# Shaping an antibody against CysO

The target is the sulfur carrier protein CysO from Planctomycetia: MNLVIPTALRKHCDGRKQIELTASTVGDALEGIAKDYPELHAALIGPDGDVASHINLFVNDQNVRDLSGLQTVAGERDELLIVSALAGG

The starting antibody Fv is: VH: EVQLVESGGGLVQPGGSLRLSCAASGFPSDDSMFHWVRQAPGKGLEWVAYIITDVDYTSYADSVKGRFTISADTSKNTAYLQMNSLRAEDTAVYYCARDLSIYDEESGYVILGGFAYWGQGTLVTVSS VL: DIQMTQSPSSLSASVGDRVTITCRASQSIGYNLAWYQQKPGKAPKLLIYSYNRLQSGVPSRFSGSRSGTDFTLTISSLQPEDFATYYCQQVRSLRTTFGQGTKVEIK

Predicted structure:
Amino acid sequence: MNLVIPTALRKHCDGRKQIELTASTVGDALEGIAKDYPELHAALIGPDGDVASHINLFVNDQNVRDLSGLQTVAGERDELLIVSALAGG
Amino acid sequence: EVQLVESGGGLVQPGGSLRLSCAASGFPSDDSMFHWVRQAPGKGLEWVAYIITDVDYTSYADSVKGRFTISADTSKNTAYLQMNSLRAEDTAVYYCARDLSIYDEESGYVILGGFAYWGQGTLVTVSS
Amino acid sequence: DIQMTQSPSSLSASVGDRVTITCRASQSIGYNLAWYQQKPGKAPKLLIYSYNRLQSGVPSRFSGSRSGTDFTLTISSLQPEDFATYYCQQVRSLRTTFGQGTKVEIK
Repeated sequence: MNLVIPTALRKHCDGRKQIELTASTVGDALEGIAKDYPELHAALIGPDGDVASHINLFVNDQNVRDLSGLQTVAGERDELLIVSALAGG
Repeated sequence: EVQLVESGGGLVQPGGSLRLSCAASGFPSDDSMFHWVRQAPGKGLEWVAYIITDVDYTSYADSVKGRFTISADTSKNTAYLQMNSLRAEDTAVYYCARDLSIYDEESGYVILGGFAYWGQGTLVTVSS
Repeated sequence: DIQMTQSPSSLSASVGDRVTITCRASQSIGYNLAWYQQKPGKAPKLLIYSYNRLQSGVPSRFSGSRSGTDFTLTISSLQPEDFATYYCQQVRSLRTTFGQGTKVEIK
């Protein structure tokens, strides 16, 4: 599973554009970054332990919220895209 | 306010190349997805490509994959579509479009609801 | 990719008629459907997002509904300014797709 990181968050992961992760679910993959990149993890995971409200995570062009959330199954060849969006007013 | 302006359309021979631009203004930098959508004369809408400009991540419709390249210059808030190996069936008006980002109070999340923002379109004609 | 099959391809109706347009998704898209109006020589205009939510400035005579993978746009009382082509769009995937369009002509 390959995590694709937006420029605004790269300050939290030593400037990396991508992080290769070995996990069976989206949630396990994101927990895999918590030890090495705790600030990146905190940017993606909200206070209730779910994906932050202004963050959309996509697996193969589909939002994980439309799938099984953090329990979404993803394989070695899948990409996890981080899209940050803020609603206007 | 919020505006998208396409440019670069014109007449080109089959096998030729053309580069389109989409200049954006009034958008936040964090909302940096661009889509290209085309419409052949008298036909429906066809999605062509998107870019997530912040990560330079791209995806293409099968009909254009390998021939078209979407790119962006974030310092100019501009997306580009490089079209190579053009065919007669690529003749269309090309639109730049961007998503409506909405805070959905029912779910508590920001959602992408559809293309609320479109440019005026630019015509590409591929003809001998 | 998710295919959107739209029907009818065209229709004629009188001012004041109730008009319905249907889209079927090739697989489940949940609520992730948008409707557009397009007039000749103009870019499409977003009417409805999330299958039944009206975009700002859209008259209340427009409404959307869903049954499984079948989606319907309804114009409750057709007005002269409503002659246009209408498109549905799935936004379940970032690789979004459109229906073929429905041309609505006013008699």

The site spans the strands of CysO and the loops and helices beside them. Heavy CDR2 lies over the target's Val4, Pro6, Leu81 and Val83, heavy CDR3 runs along its Ser53 and His54, and the light chain faces its acidic Asp61 and Asp66.

Numbering is sequential along each chain. Antibody residues are marked heavy or light, and unmarked residues belong to CysO. Every structure here is a computed prediction, and every outcome is calculated from its interface rather than measured. Each round is compared with the baseline, the best design so far.

## Around Asp66 and Glu79

Problem 1. Heavy Asp31 has no stable contact with the target, while light Arg92 rests against Asp66 and hydrogen-bonds to its backbone. What happens when heavy D31N and light R92F are made together?

Solution. Predicted affinity rises, and both swaps enter the baseline. Light Phe92 gives up the hydrogen bond but lies against Gln62 as well as Asp66, and heavy Asn31 grazes Ser84. The ring may cover this surface better, or removing the heavy chain's charge may help, but neither swap can be credited alone.

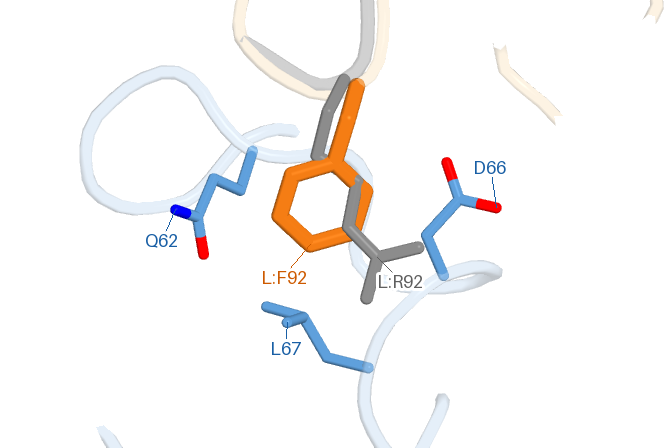
Light R92F, with the old side chain in gray, the new one in orange, and target Gln62, Asp66 and Leu67 in blue. The close-ups each come from a single predicted structure, whose polar contacts are dashed; the text follows the consensus of the predictions, so the two can differ.

Problem 2. Light Asn32 hydrogen-bonds to Asp66. How does light N32M fare?

Solution. It ranks worse and is dropped. Methionine touches Asp66 but cannot donate a hydrogen bond, which probably deprives the carboxylate of a useful partner. Heavy Val110 also loses contact with His54 and Ala85.

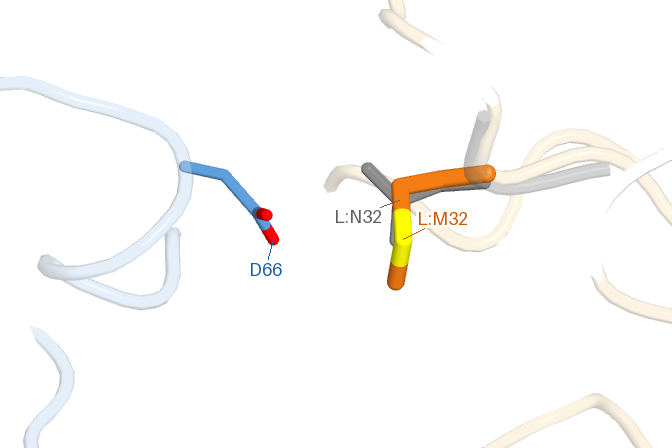
Light N32M beside target Asp66.

Problem 3. In the baseline, heavy Tyr57 leans on Leu81. What does heavy Y57R do?

Solution. The swap is expected to enhance affinity and is kept. Arginine still meets Leu81 and adds a salt bridge to Glu79. Its hydrocarbon stem and charged tip seem suited to a spot where a nonpolar surface borders an acid.

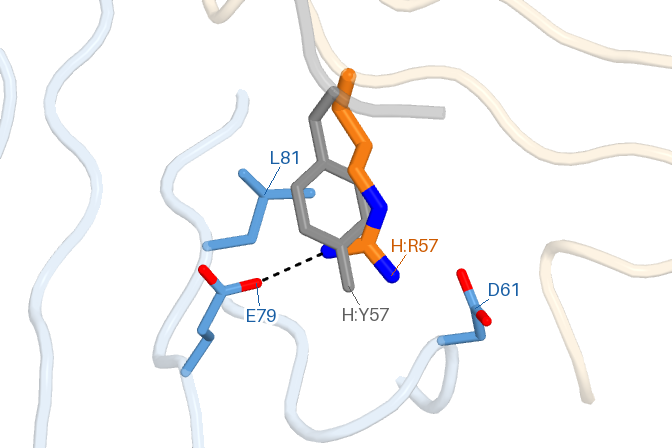
Heavy Y57R with target Asp61, Glu79 and Leu81.

## The Ser53 loop and the C-terminal tail

Problem 4. Heavy Pro28, in CDR1, sits against Leu86. What follows from heavy P28L?

Solution. The change is predicted to be neutral, so the baseline stands. Leucine finds no lasting partner, suggesting that the contact with Leu86 contributes little.

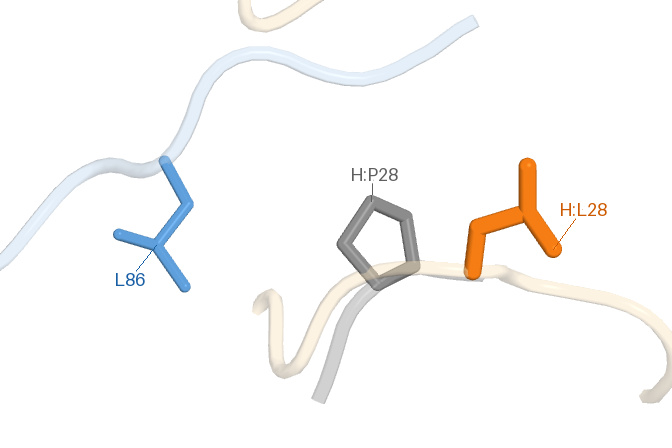
Heavy P28L near target Leu86.

Problem 5. Heavy Tyr109, in CDR3, contacts Ser53 and Arg65. Where does heavy Y109S rank?

Solution. It ranks about level, and the tyrosine stays. Serine retains Arg65 and lets go of Ser53, so the large ring appears dispensable.

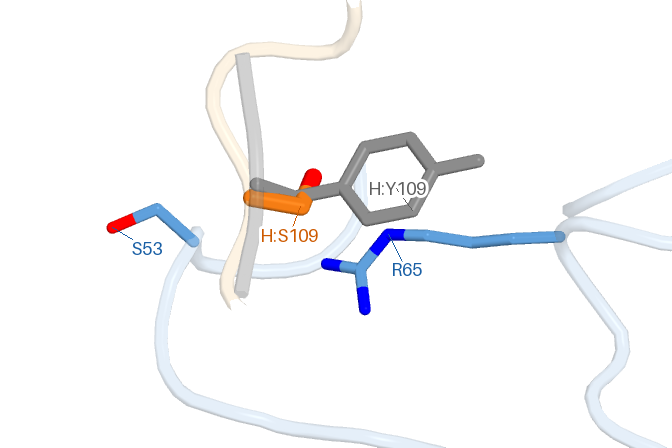
Heavy Y109S with target Ser53 and Arg65.

Problem 6. Heavy Val110 forms a backbone-to-backbone hydrogen bond with Ser53 and nestles against His54, Ala85 and Ala87. What is the effect of heavy V110Y?

Solution. Predicted affinity hardly moves, and valine remains. Tyrosine keeps Ser53, His54 and Ala85 while trading Ala87 for Leu86. A main-chain bond needs no particular side chain, which may explain the tolerance.

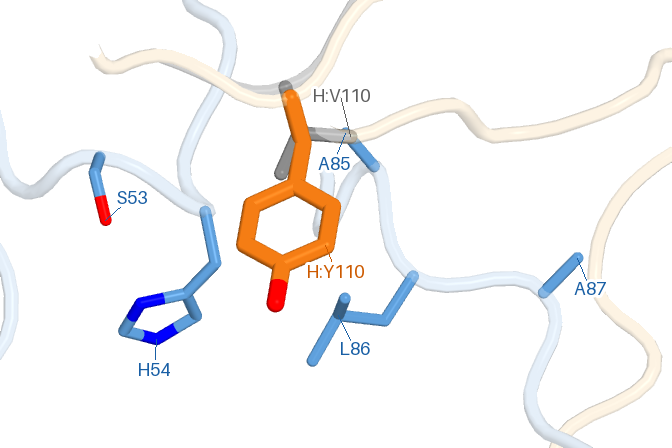
Heavy V110Y among target Ser53, His54, Ala85, Leu86 and Ala87.

## The strand face and its borders

Problem 7. Heavy Val55, in CDR2, sits on Val4, Pro6 and Leu81. How does heavy V55L compare?

Solution. This design is more likely to bind, by the model, and becomes the baseline. Leucine touches the same residues, and heavy Arg57 now reaches Val4, although the backbone of heavy Asp54 stops bonding to Thr7. The longer side chain plausibly fills this hydrophobic patch more fully.

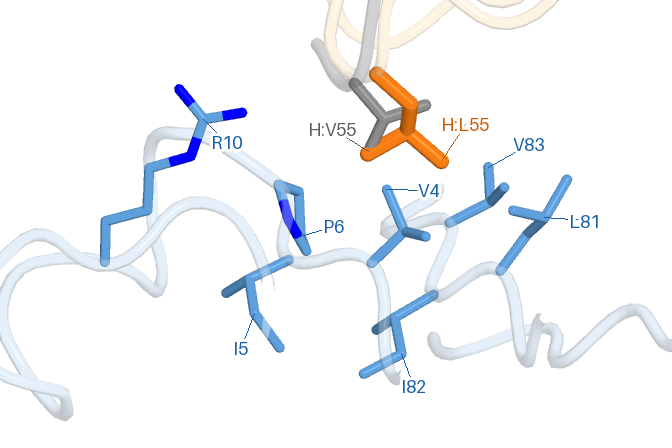
Heavy V55L with nearby target residues, including Val4, Pro6, Leu81 and Val83.

Problem 8. Heavy Val110 touches His54, Ala85 and Ala87, and its backbone bonds to Ser53 and Asn56. Light Leu94 lies against Phe58 and Asp61, sharing a backbone hydrogen bond with the latter. What comes of heavy V110L with light L94F?

Solution. Predicted affinity falls sharply, and the pair is discarded. Both new residues keep the old contacts. Elsewhere, heavy Ile52 leaves Val83, and heavy Ser101 loses its hydrogen bonds to the backbone of Leu86 and Gly88. Added bulk may shift the fit, but the responsible swap cannot be singled out.

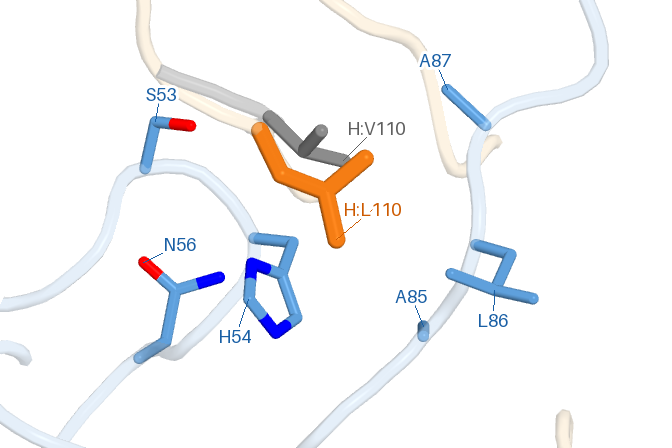
Heavy V110L with target Ser53, His54, Asn56 and Ala85 to Ala87.

Problem 9. Heavy Val110 has those same partners. How does heavy V110Y do on a baseline that now carries heavy Leu55?

Solution. Again it is predicted to be neutral and is not kept. Tyrosine preserves the backbone bonds and exchanges Ala87 for Leu86, while heavy Asp30 meets Ala87 and heavy Arg57 settles against Glu79. Heavy Ser101 loses its bonds here too, so that loss alone may not explain round 8.

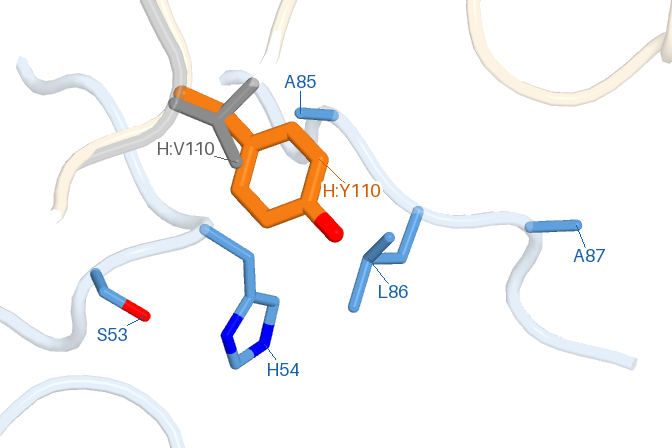
Heavy V110Y beside target Ser53, His54 and Ala85 to Ala87.

## The polar flanks at Asp66 and Thr7

Problem 10. Light Gly30, in CDR1, makes no consistent target contact. What does light G30K bring?

Solution. The ranking is essentially unchanged, and glycine stays. Lysine reaches Asp66 and hydrogen-bonds to its backbone, without a salt bridge, while heavy Ile52 loses Val83. The gain and loss may cancel, or a bond from so flexible a side chain may be worth little.

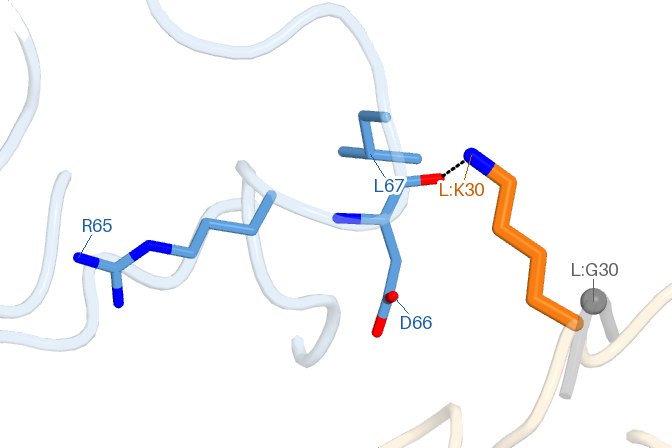
Light G30K near target Arg65, Asp66 and Leu67.

Problem 11. Heavy Asp54 rests on Pro6 and Thr7. Its side chain hydrogen-bonds to both the hydroxyl and backbone of Thr7, and its own backbone bonds to Arg10. Light Phe92 covers Gln62 and Asp66. What happens with heavy D54S and light F92Y?

Solution. The pair is expected to reduce affinity greatly and is rejected. Heavy Ser54 holds Thr7 only through its own backbone, losing Pro6 and Arg10, whereas light Tyr92 keeps the old partners. Heavy Tyr50 also fits less closely against Asp61, and heavy Arg57 leaves Val4. Losing the aspartate's network is the likelier cause, though the tyrosine's added hydroxyl cannot be excluded.

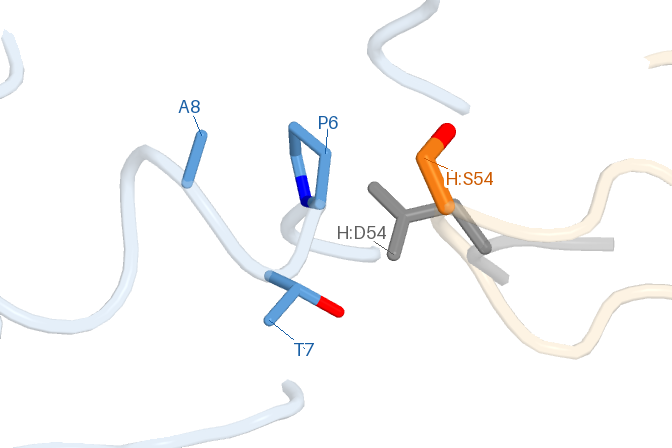
Heavy D54S with target Pro6, Thr7 and Ala8.

## Along heavy CDR1 and the CDR3 loops

Problem 12. Heavy Asp30 has no regular partner on the target. How does heavy D30P turn out?

Solution. Predicted affinity holds steady, as does the baseline. Proline makes no stable contact either, although heavy Leu55 picks up Ile5. The position seems not to need its charge.

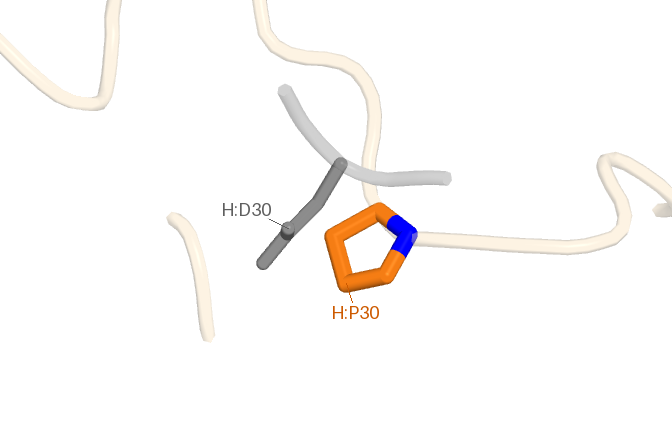
Heavy D30P, with no target residue close enough to draw.

Problem 13. Heavy Ile102, in CDR3, lacks a persistent target contact. What does heavy I102V change?

Solution. The design is about as likely to bind, by the model, and isoleucine is retained. Valine just brushes Gly89, probably too lightly to matter.

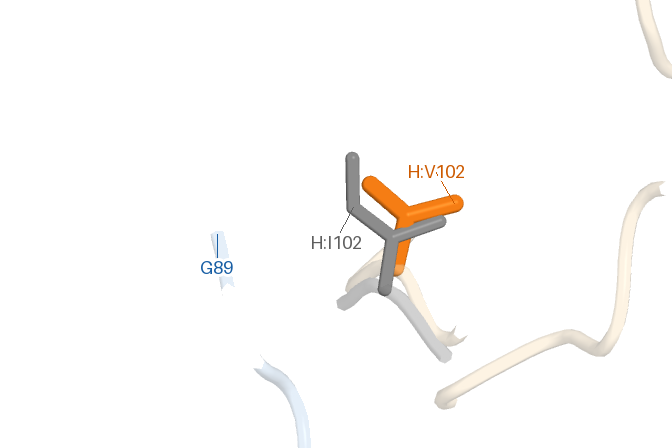
Heavy I102V near target Gly89.

Problem 14. Heavy Leu112 skims Asn56 and Phe58, and light Val91 has no settled contact. What results from heavy L112D with light V91Y?

Solution. Together they are predicted to be neutral, and neither is adopted. Neither new residue engages the target, and hydrogen bonds from heavy Ser101 to Leu86 and heavy Val110 to Asn56 disappear. The contacts do not explain why this costs so little.

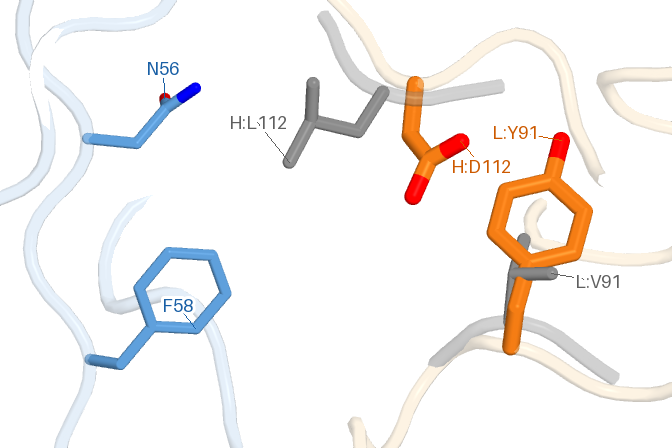
Heavy L112D and light V91Y with target Asn56 and Phe58.

Problem 15. In the present baseline, heavy Pro28 no longer touches the target reliably. Where does heavy P28T land?

Solution. It ranks alongside the baseline and is set aside. Threonine also stays unengaged, consistent with a minor role for this position.

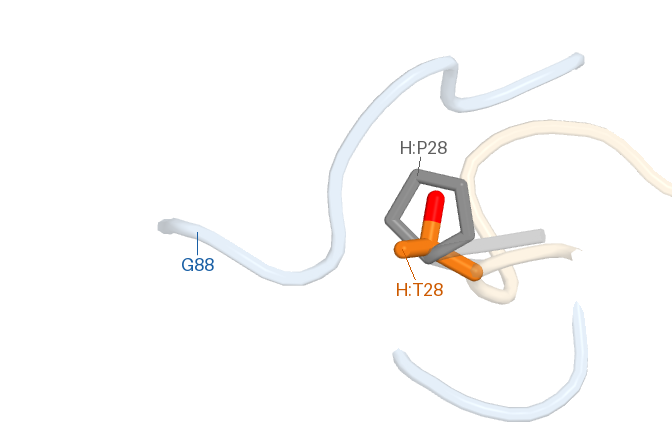
Heavy P28T near target Gly88.

## The whole interface

The best design comes from round 7 and carries heavy D31N, V55L and Y57R with light R92F. It ranks far better than the start, and its interface is predicted with confidence.

Its sequence is: VH: EVQLVESGGGLVQPGGSLRLSCAASGFPSDNSMFHWVRQAPGKGLEWVAYIITDLDRTSYADSVKGRFTISADTSKNTAYLQMNSLRAEDTAVYYCARDLSIYDEESGYVILGGFAYWGQGTLVTVSS VL: DIQMTQSPSSLSASVGDRVTITCRASQSIGYNLAWYQQKPGKAPKLLIYSYNRLQSGVPSRFSGSRSGTDFTLTISSLQPEDFATYYCQQVFSLRTTFGQGTKVEIK

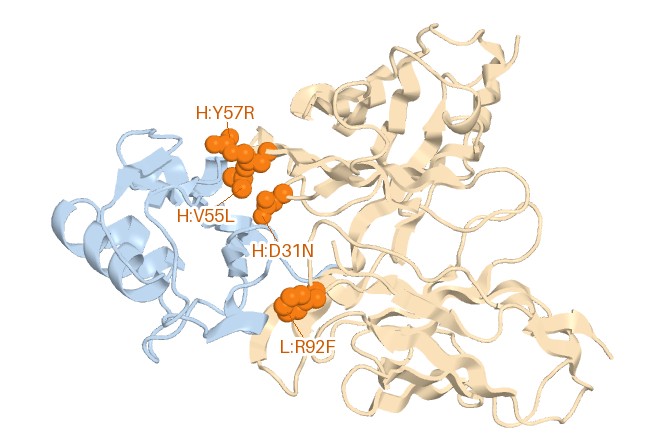
The final complex, with CysO in pale blue, the antibody in pale orange and side chains that differ from the start as orange spheres.

What does CysO want from a binder? In heavy CDR2, the predictions favor leucine at position 55 over Val4, Pro6 and Leu81, and a long, positive side chain at 57 beside Glu79. They also favor a hydrogen-bond donor, light Asn32, facing Asp66. Less certainly, because the evidence comes from paired swaps, they support light Phe92 over Gln62 and Asp66, and heavy Asp54 against Thr7.

Heavy Val110 and light Leu94 supply backbone bonds to Ser53 and Asp61 respectively, with heavy Tyr50 and light Arg95 also meeting Asp61. The predictions argue against methionine at light 32, heavy V110L combined with light L94F, and heavy D54S combined with light F92Y. The swaps tried at heavy 28, 30, 102 and 109 and at light 30 make little difference. The clearest predicted gains come from matching side chains already in the interface to the hydrophobic patch and its acidic edge.